# Designing a minibinder for a mycobacterial MazG domain

The target is the NTP pyrophosphohydrolase MazG putative catalytic core domain-containing protein of Mycobacterium dioxanotrophicus.

Target sequence: MDQENTMKDWEQPYTDAANEILREAESARAKFAPFNSSHEGYAVIAEELDELWDDVKGNDVPHAIEEAVQVGAMALRFIADMRAKYGRLSDGALARIAREAEADR

Starting binder, 81 residues: SEADDALERRVLRIIREFVREVERSNLSKEEIGFLFVEKFQEMRREFRRHAEEHGGDRRRRRRRNRRLFRQLPRAYREALQ

Folding the sequences together gives this model.
């Protein structure tokens, strides 16, 4: 009944894109230190997004795809680096950080 | 370019202002992070304005903007040590 041995047509292009993003993130991590803060990570992601917008404005889809990979890779680094940084904190410290962020709203 | 040289001077001024504010103020690490983002946003606006006013080759503009941008995270990392 279930036909698990057949991949749907749309899954492979998504898998290929995800793998490209991962490879790029690994390449960047090999060259650069982890992000020091969410502030630094935000700026790096935003800079890549601005470059993507330039390519979109120019109807340059091939280069826009390359920049979209960069955006994804920097976002992946952000997630990994911030989790590693906060993973060294106790549960109580993480709760305090969350309360402080909530209070600043 | 004269326009490119002017952009570079304005962006380097932003970075210099970041460094000076960190040096003259007893900022926490969090405060330094907010200042960095504030200066980054100023830099983004300068890049955007210059592109709108002068146009030019996208690859050349990107290369210059990347070279200038990288100096701000570098200054930020130094401020955190």
């Amino acid at each position: 009944m279930d036909q698990e041995n057949t991949m749907k047509d749309w899954e492979q292009p998504y898998t290929d894109a995800a793998n490209e993003i991962l490879r790029e993130a690994e390449s960047a991590r090999a060259k650069f230190a982890p992000f020091n803060s969410s502030h630094e990570g935000y700026a790096v992601i935003a800079e890549e997004l601005d470059e993507l917008w330039d390519d979109v404005k120019g109807n340059d889809v091939p280069h826009a795809i390359e920049e979209a990979v960069q955006v994804g890779a920097m976002a992946l680094r952000f997630i990994a680096d911030m989790r590693a940084k906060y993973g060294r904190l106790s549960d109580g410290a993480l709760a305090r950080i969350a309360r402080e962020a909530e209070a600043d709203r | 370019s004269e326009a490119d040289d002017a952009l570079e001077r304005r962006v380097l001024r932003i970075i210099r202002e970041f460094v000076r504010e960190v040096e003259r103020s007893n900022l926490s690490k969090e405060e330094i992070g907010f200042l960095f983002v504030e200066k980054f946003q100023e830099m983004r606006r300068e890049f955007r304005r210059h592109a709108e006013e002068h146009g030019g080759d996208r690859r050349r503009r990107r290369r210059r903007n990347r070279r200038l941008f990288r100096q701000l995270p570098r200054a930020y990392r130094e401020a955190l040590q």

Every structure here, and every gain, loss or tie in binding, is a computed estimate rather than a measurement.

## Helix 2 and its neighbours on helix 3

Is a binder carrying p.Phe34Thr, p.Arg44Phe and p.Arg58Asn worth synthesizing for tighter binding?

Result: No, it is predicted to bind far worse than the reference, the best design so far, which here is the starting binder. No reliable complex emerges. In the reference, Phe34 grazes target His39, Arg44 forms a salt bridge with target Asp50, and Arg58 pairs with target Asp55 and Asp60. Removing positive charge opposite these acids may be costly, but the changes cannot be separated.

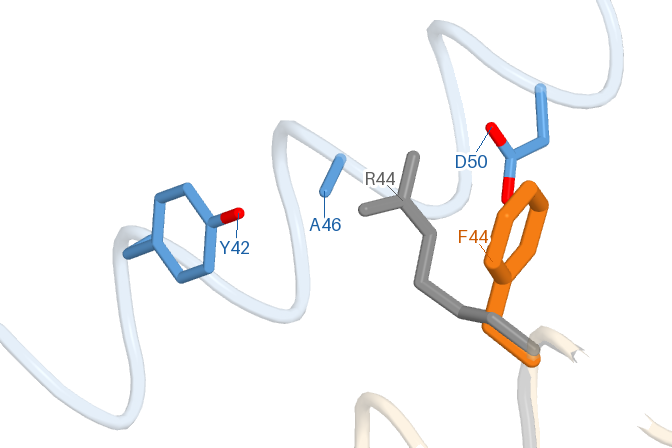
The p.Arg44Phe change, overlaid on the reference pose near target Tyr42, Ala46 and Asp50, with the old side chain gray, the new one orange and target residues blue. Dashes in these pictures mark polar contacts in a single prediction; the description keeps to bonds found in a majority of the models.

Does p.Phe40Leu make a better or a worse binder?

Result: A far worse one, by prediction, with no dependable binding mode. Phe40, on binder helix 2, lies against target Tyr42, Ala43 and Ala46. Small alanines leave room for a broad ring, and leucine probably cannot fill that space.

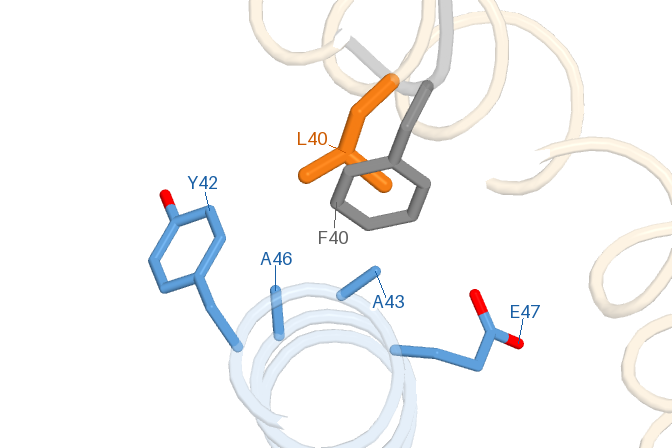
The p.Phe40Leu change beside target Tyr42, Ala43, Ala46 and Glu47.

True or false: a variant with p.Gln41Leu, p.Arg48Ile and p.Tyr76Gln binds about as well as the reference?

Result: False; it is predicted to bind worse. Leu41 cannot make the hydrogen bond that Gln41 forms with target Tyr42. On helix 3, Gln76 keeps the hydrogen bond to target Ser37 but loses the tyrosine's packing against target Glu40. Position 48 makes no lasting contact either way, so the other changes are likelier causes.

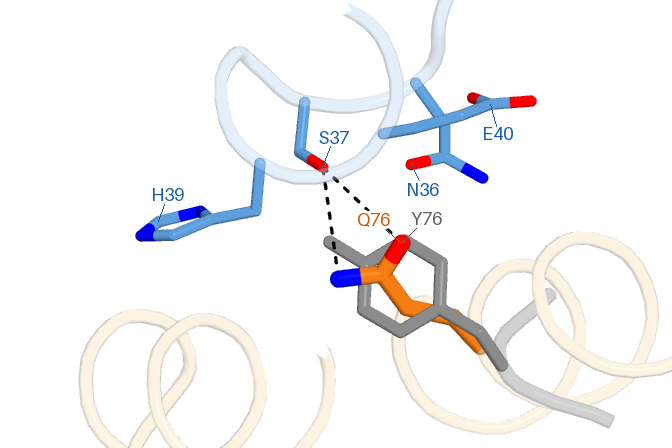
The p.Tyr76Gln change beside target Asn36, Ser37, His39 and Glu40.

Suppose p.Phe34His, p.Arg48Phe and p.Arg61Trp are introduced. Is binding predicted to drop?

Result: Yes, it is predicted to drop. His34 still only brushes target His39, Phe48 gains contact with target Asp50, and Trp61 loses the arginine's slight touch on target Asp54. Meanwhile, binder Phe36 and Phe40 lose some packing. A ring against a carboxylate seems poor compensation.

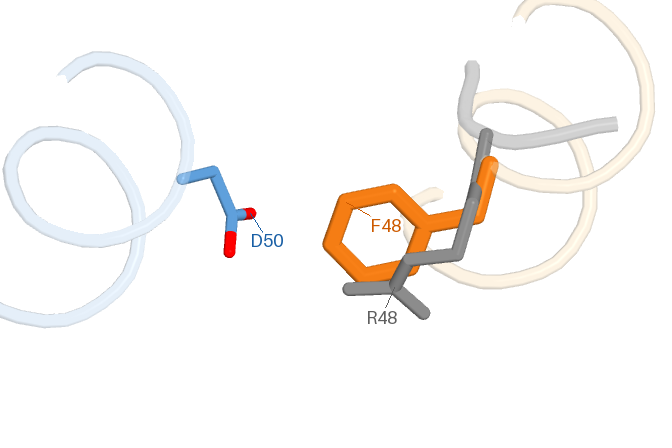
The p.Arg48Phe change beside target Asp50.

Would dropping p.Phe36Gln from the panel mean missing a better binder?

Result: No, predicted binding declines. Phe36, on helix 2, covers target His39, Glu40 and Ala43, whereas glutamine only skims target Ser37 and His39. The binder shifts, and its Phe40 leaves target Tyr42 and Ala46. A nonpolar side chain at 36 appears to help seat the helix.

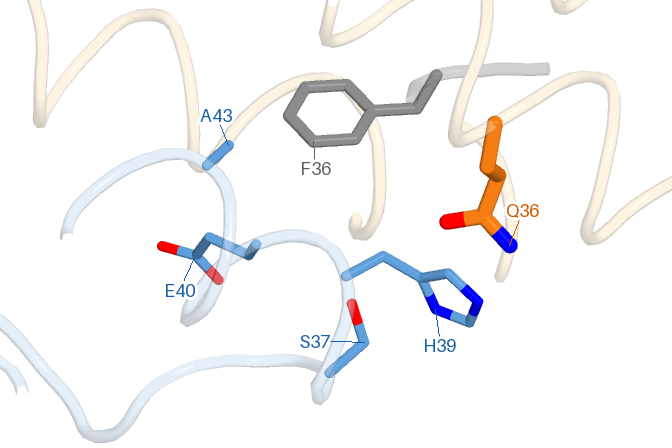
The p.Phe36Gln change beside target Ser37, His39, Glu40 and Ala43.

## Helix 3 and the target's acidic surface

Is the combination of p.Val37Ile, p.Arg61Tyr and p.Arg77Gln worth making?

Result: No, binding is predicted to be far worse, and the model finds no convincing complex. In the reference, Val37 nestles against target His39 and Tyr42, Arg61 grazes target Asp54, and Arg77 pairs with target Glu40. Crowding at 37 or lost charge on helix 3 could be responsible.

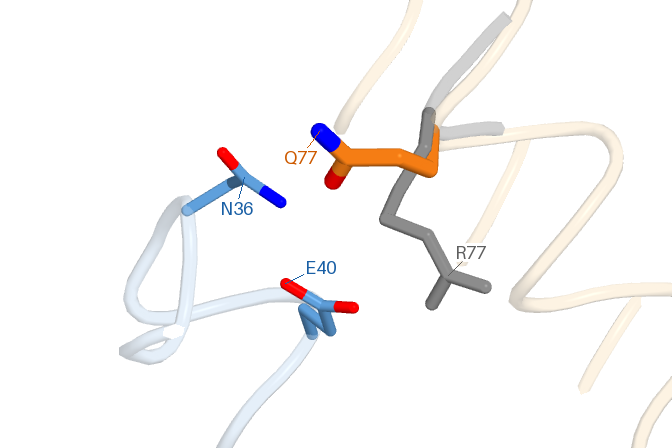
The p.Arg77Gln change, overlaid on the reference pose near target Asn36 and Glu40.

How about p.Arg77Lys alone: better or worse?

Result: Worse, the prediction says. The salt bridge to target Glu40 disappears, and lysine merely brushes target Asn36. Binder Arg66 gains a bridge to target Glu48, evidently without making up the loss. Since the charge is preserved, arginine's reach and broad guanidinium group probably matter.

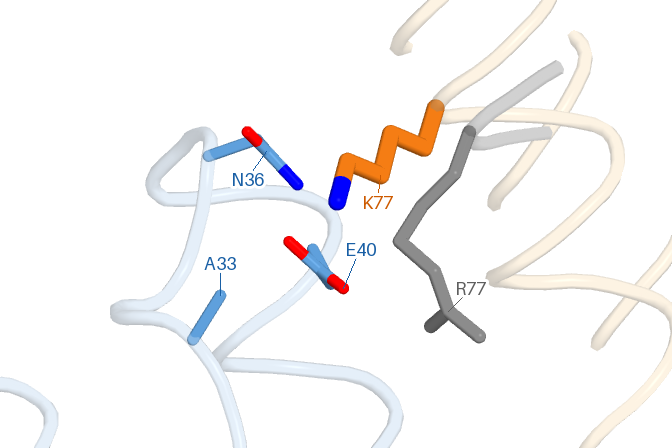
The p.Arg77Lys change beside target Ala33, Asn36 and Glu40.

Claim: p.Arg62Leu leaves binding about the same. True or false?

Result: False; modelled binding weakens. Arg62, on helix 3, donates a hydrogen bond to the backbone of target Glu51 and pairs with target Asp55 and Glu67. Leucine retains only the packing against Glu51. Although binder Arg59 picks up Asp55, this acidic site seems to favor a hydrogen-bond donor at 62.

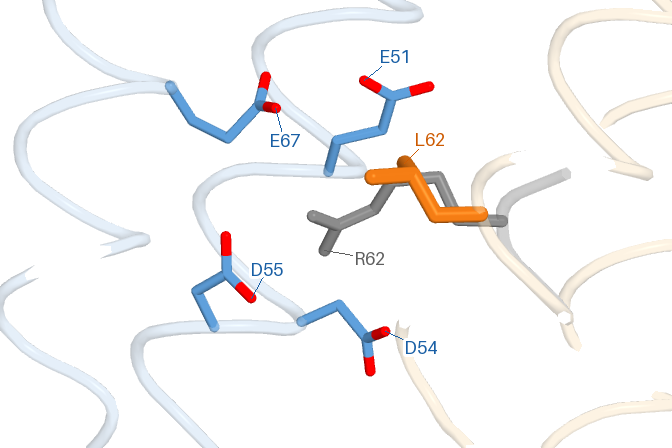
The p.Arg62Leu change beside target Glu51, Asp54, Asp55 and Glu67.

Assume p.Phe36Ser, p.Arg44Asn and p.Phe69Tyr go in together. Does predicted binding fall?

Result: Yes, steeply, leaving no trustworthy pose. Serine lacks the bulk of Phe36, and asparagine cannot replace the salt bridge from Arg44 to target Asp50. Tyrosine adds a hydroxyl where Phe69 rests on target Ala43, Val44 and Glu47. Any of these could contribute.

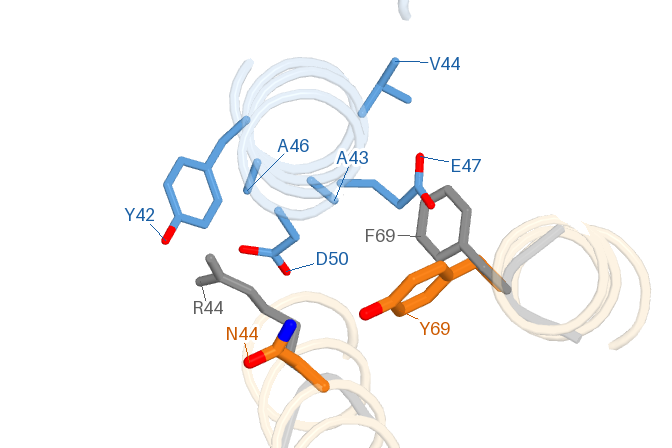
The p.Phe69Tyr and p.Arg44Asn changes, overlaid on the reference pose near target Tyr42, Ala43, Val44, Ala46, Glu47 and Asp50.

If we skip the variant with p.Arg58Ile, p.Arg62Gln and p.Glu78Arg, do we miss a better binder?

Result: Yes, it is predicted to bind better, and it becomes the reference. Ile58 gives up the salt bridges to target Asp55 and Asp60, but binder Arg59 takes them over and hydrogen-bonds to target His63. Unlike leucine, Gln62 keeps the bond to the target's Glu51 backbone, and it also hydrogen-bonds to Asp55. Position 78 stays clear of the target. The rearranged polar network may explain the gain, though no single change can claim it.

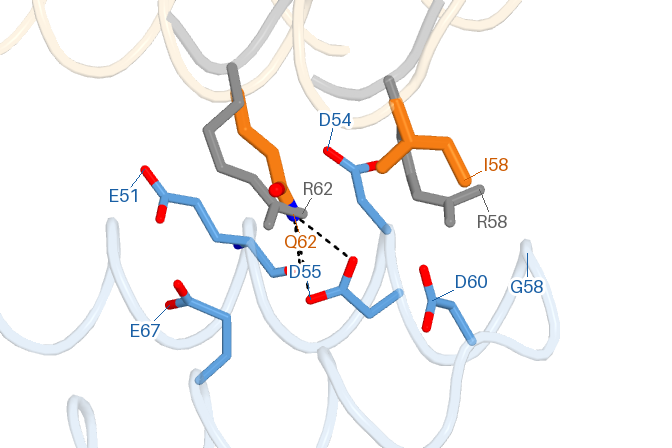
The p.Arg62Gln and p.Arg58Ile changes beside target Glu51, Asp54, Asp55, Gly58, Asp60 and Glu67.

## Around target His39 and the loop before helix 2

Are p.Phe34Glu, p.Phe36Met and p.Arg74Glu together worth synthesizing?

Result: Yes, predicted binding improves, and this variant is carried forward as the reference. Glu34 lies against target His39, as Phe34 does in the preceding design. Met36 covers the same target His39, Glu40 and Ala43 as the ring it replaces, and position 74 has no stable contact. The contacts do not explain the gain, but they suggest that 36 need not be aromatic.

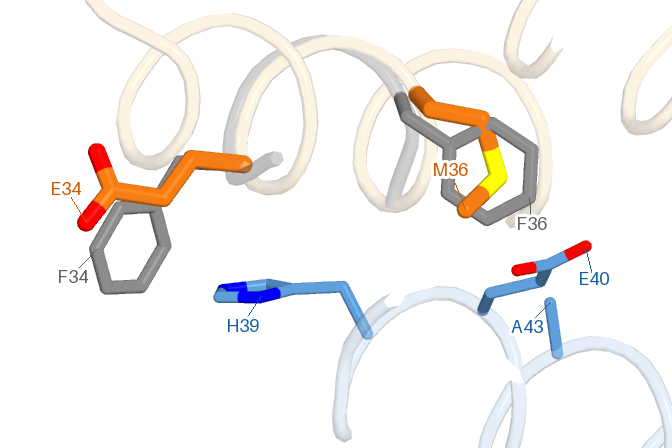
The p.Phe36Met and p.Phe34Glu changes beside target His39, Glu40 and Ala43.

Do p.Glu34Arg, p.Val37Leu and p.Phe40Leu make the binder better or worse?

Result: Much worse, as modelled. Arg34 hardly reaches target His39, Leu37 loses target Tyr42, and Leu40 loses target Ala46 and Glu47. The hydrogen bond from binder Gln41 to Tyr42 goes too. The thinner packing fits the earlier result for p.Phe40Leu alone, though the other changes may add to it.

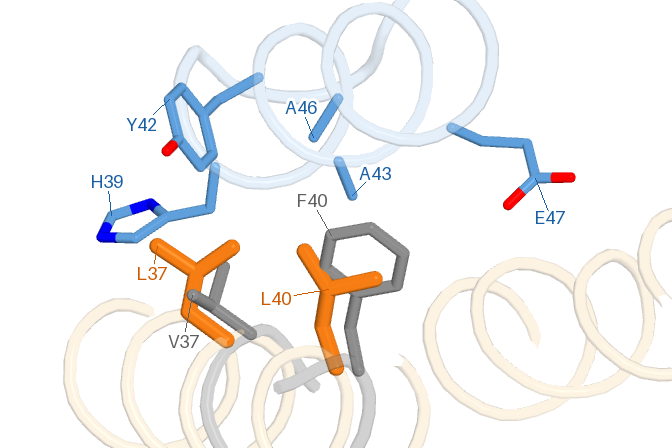
The p.Phe40Leu and p.Val37Leu changes beside target His39, Tyr42, Ala43, Ala46 and Glu47.

True or false: the p.Asn26Asp variant and the reference bind about equally?

Result: True, they are predicted to be about equal, and the reference stays. This binder loop position makes no persistent target contact with either side chain, which probably explains why the added charge matters little.

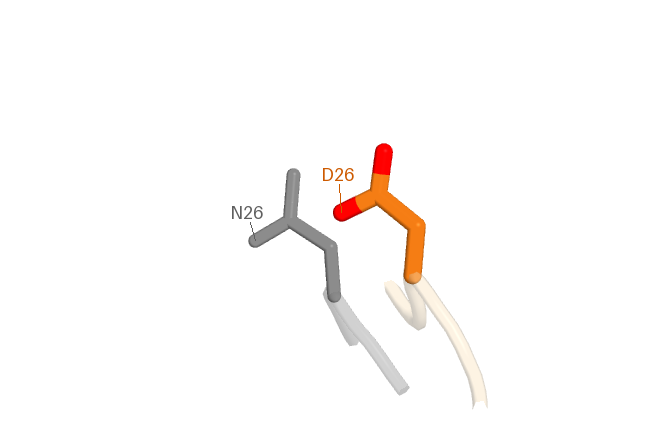
The p.Asn26Asp change, with no target residue near enough to draw.

## Around target Glu51, Asp54 and Asp55

With p.Glu30Ser, p.Met36Asn and p.Gln62His introduced, is binding expected to drop?

Result: Yes, a large drop is predicted, with no credible pose. Glu30 only grazes target His39 in the reference, so the other changes are stronger suspects. Asparagine puts a short polar group in place of the Met36 packing, and histidine may not reproduce the hydrogen bonds from Gln62 to target Glu51 and Asp55.

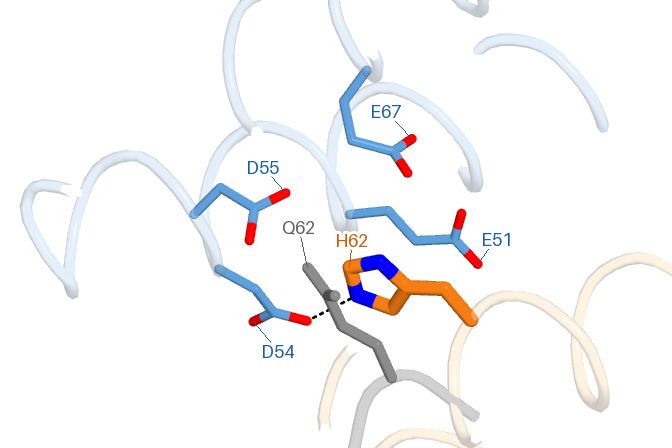
The p.Gln62His change beside target Glu51, Asp54, Asp55 and Glu67.

Would we overlook a better binder by leaving out the variant with p.Gln62Asn, p.Arg66His and p.Arg77Glu?

Result: No, its predicted binding is far weaker. The shorter Asn62 touches target Glu51 but loses the glutamine's hydrogen bonds. His66 trades salt bridges with target Glu51 and Glu67 for hydrogen bonds to target Glu48 and Glu51. Glu77 brings negative charge close to target Glu40, where arginine forms a salt bridge. Each plausibly worsens the match to this acidic surface.

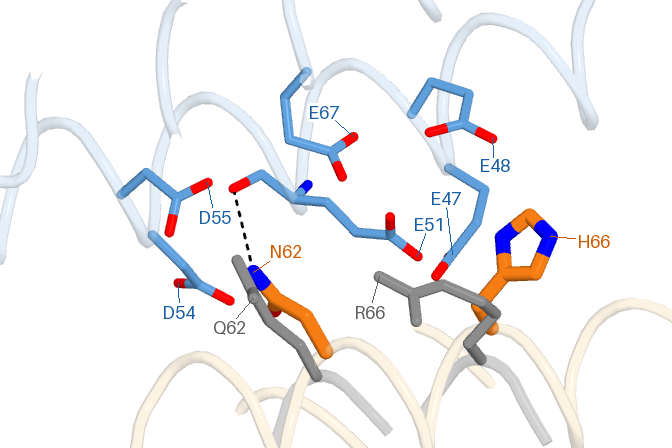
The p.Gln62Asn and p.Arg66His changes beside target Glu47, Glu48, Glu51, Asp54, Asp55 and Glu67.

Does a variant with p.Glu2Asp, p.Gln62Arg and p.Tyr76Phe merit synthesis?

Result: No, it is expected to bind far worse. Position 2, on helix 1, has no steady target contact. Arg62 regains salt bridges to target Asp55 and Glu67, but binder Arg59 loses target Asp55, Asp60 and His63, so the arginines may compete. Phe76 keeps its packing but lacks the hydroxyl that bonds to target Ser37, another possible cost.

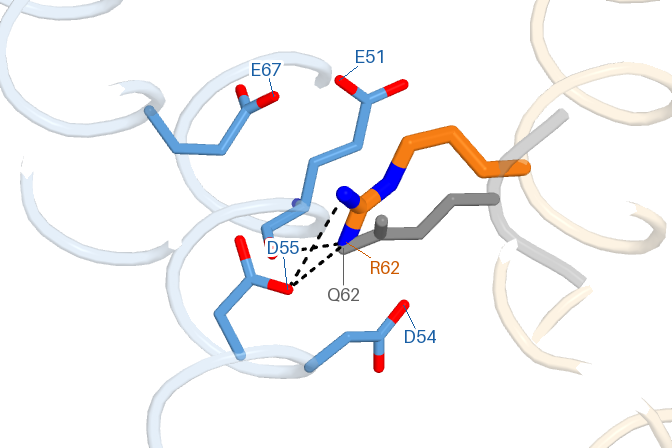
The p.Gln62Arg change beside target Glu51, Asp54, Asp55 and Glu67.

Is the binder better or worse with p.Arg61Leu?

Result: Far worse in the prediction, which yields no reliable complex. Arg61, on helix 3, only grazes target Asp54 in the starting design, but forms a salt bridge with it in the current reference. Leucine cannot do so, suggesting that a once marginal position now helps hold the interface.

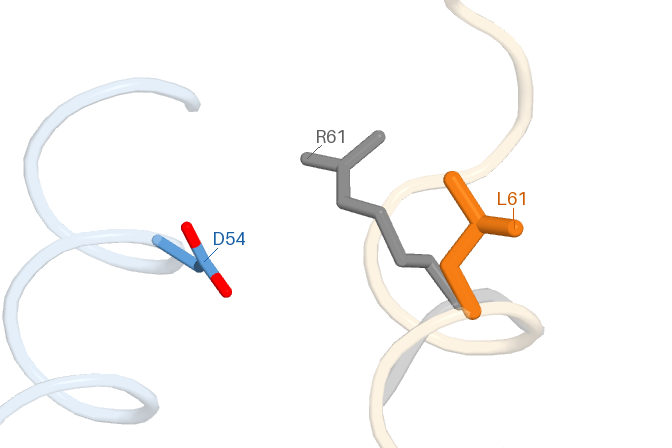
The p.Arg61Leu change beside target Asp54.

Claim: restoring starting residues through p.Glu34Phe, p.Met36Phe and p.Gln62Arg leaves binding about level. True or false?

Result: False; computed binding is far worse. Phe34 makes only slight contact with target His39, while Phe36 covers the same residues as methionine. Arg62 pairs with target Glu51 and Asp55, but binder Arg59 again loses target Asp60, and binder Phe40 loses target Glu47. Arginine at 62 may unsettle the network around Arg59, although neither variant that restores it tests it alone.

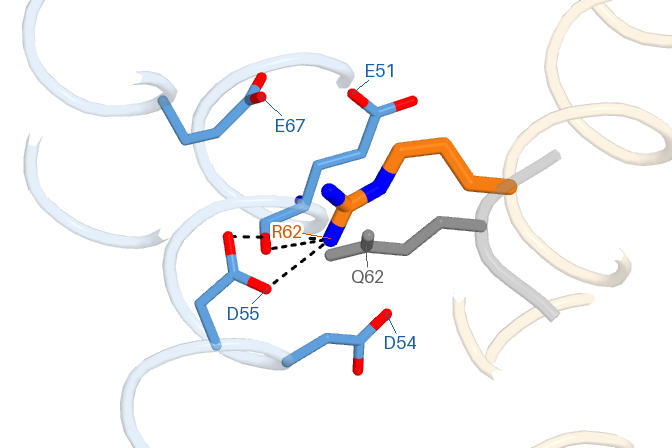
The p.Gln62Arg change beside target Glu51, Asp54, Asp55 and Glu67.

## Helix 3 opposite target Glu40 and Val44

Assume p.Pro73Leu is introduced. Is binding predicted to drop?

Result: No, it is predicted to rise, and the variant becomes the reference. Pro73 has no steady target contact, while leucine lightly touches target Glu40 and Val44. Such slight contact may not be the whole explanation. Proline lacks a backbone NH and disrupts helices, so replacing it may steady the stretch carrying binder Phe69, Tyr76 and Arg77.

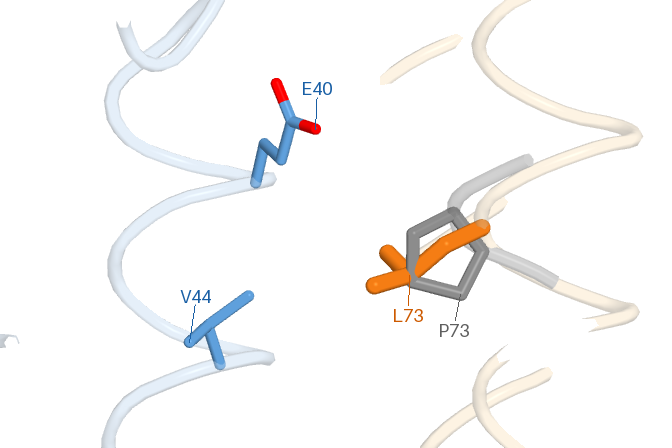
The p.Pro73Leu change beside target Glu40 and Val44.

## What this target wants from a binder

The best design overall carries p.Phe34Glu, p.Phe36Met, p.Arg58Ile, p.Arg62Gln, p.Pro73Leu, p.Arg74Glu and p.Glu78Arg. It is predicted to bind far better than the starting binder, with a confidently modelled interface.

Its sequence: SEADDALERRVLRIIREFVREVERSNLSKEEIGELMVEKFQEMRREFRRHAEEHGGDIRRRQRRNRRLFRQLLEAYRRALQ

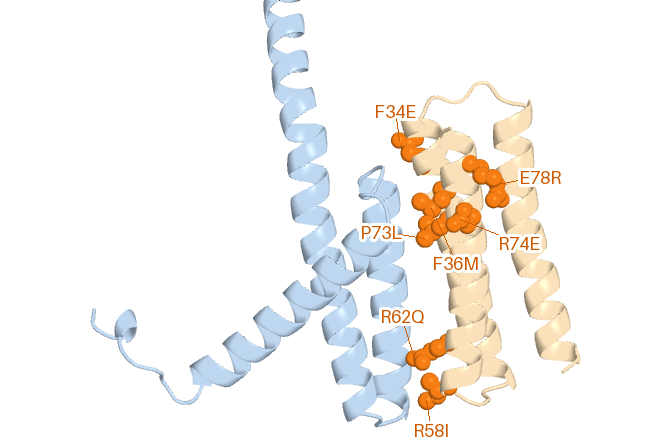
The whole complex, with the target pale blue, the binder pale orange and side chains that differ from the start shown as orange spheres.

The predictions favor a nonpolar core against the target helix running from His39 to Glu47. Binder Phe40 supplies a broad ring, position 36 a sizeable hydrophobic side chain such as methionine, and Val37 and Phe69 further packing. At the edges, binder Gln41 hydrogen-bonds to target Tyr42 and binder Tyr76 to target Ser37, while binder Glu34 and Leu80 rest on target His39 and Asn36, respectively.

Around that core, they favor well-placed binder arginines facing target acids: Arg44 to Asp50, Arg59 to Asp55 and Asp60, Arg61 to Asp54, Arg66 to Glu51, and Arg77 to Glu40. More positive charge is not always favored, since the best design uses neutral glutamine at 62 to bond to the target's Glu51 backbone and Asp55.

Single changes give the clearest predicted warnings: avoid leucine at binder positions 40, 61 and 62, glutamine at 36 and lysine at 77, and prefer leucine to proline at 73. The preferences at other positions rest on combined changes or on contacts alone, and are less certain.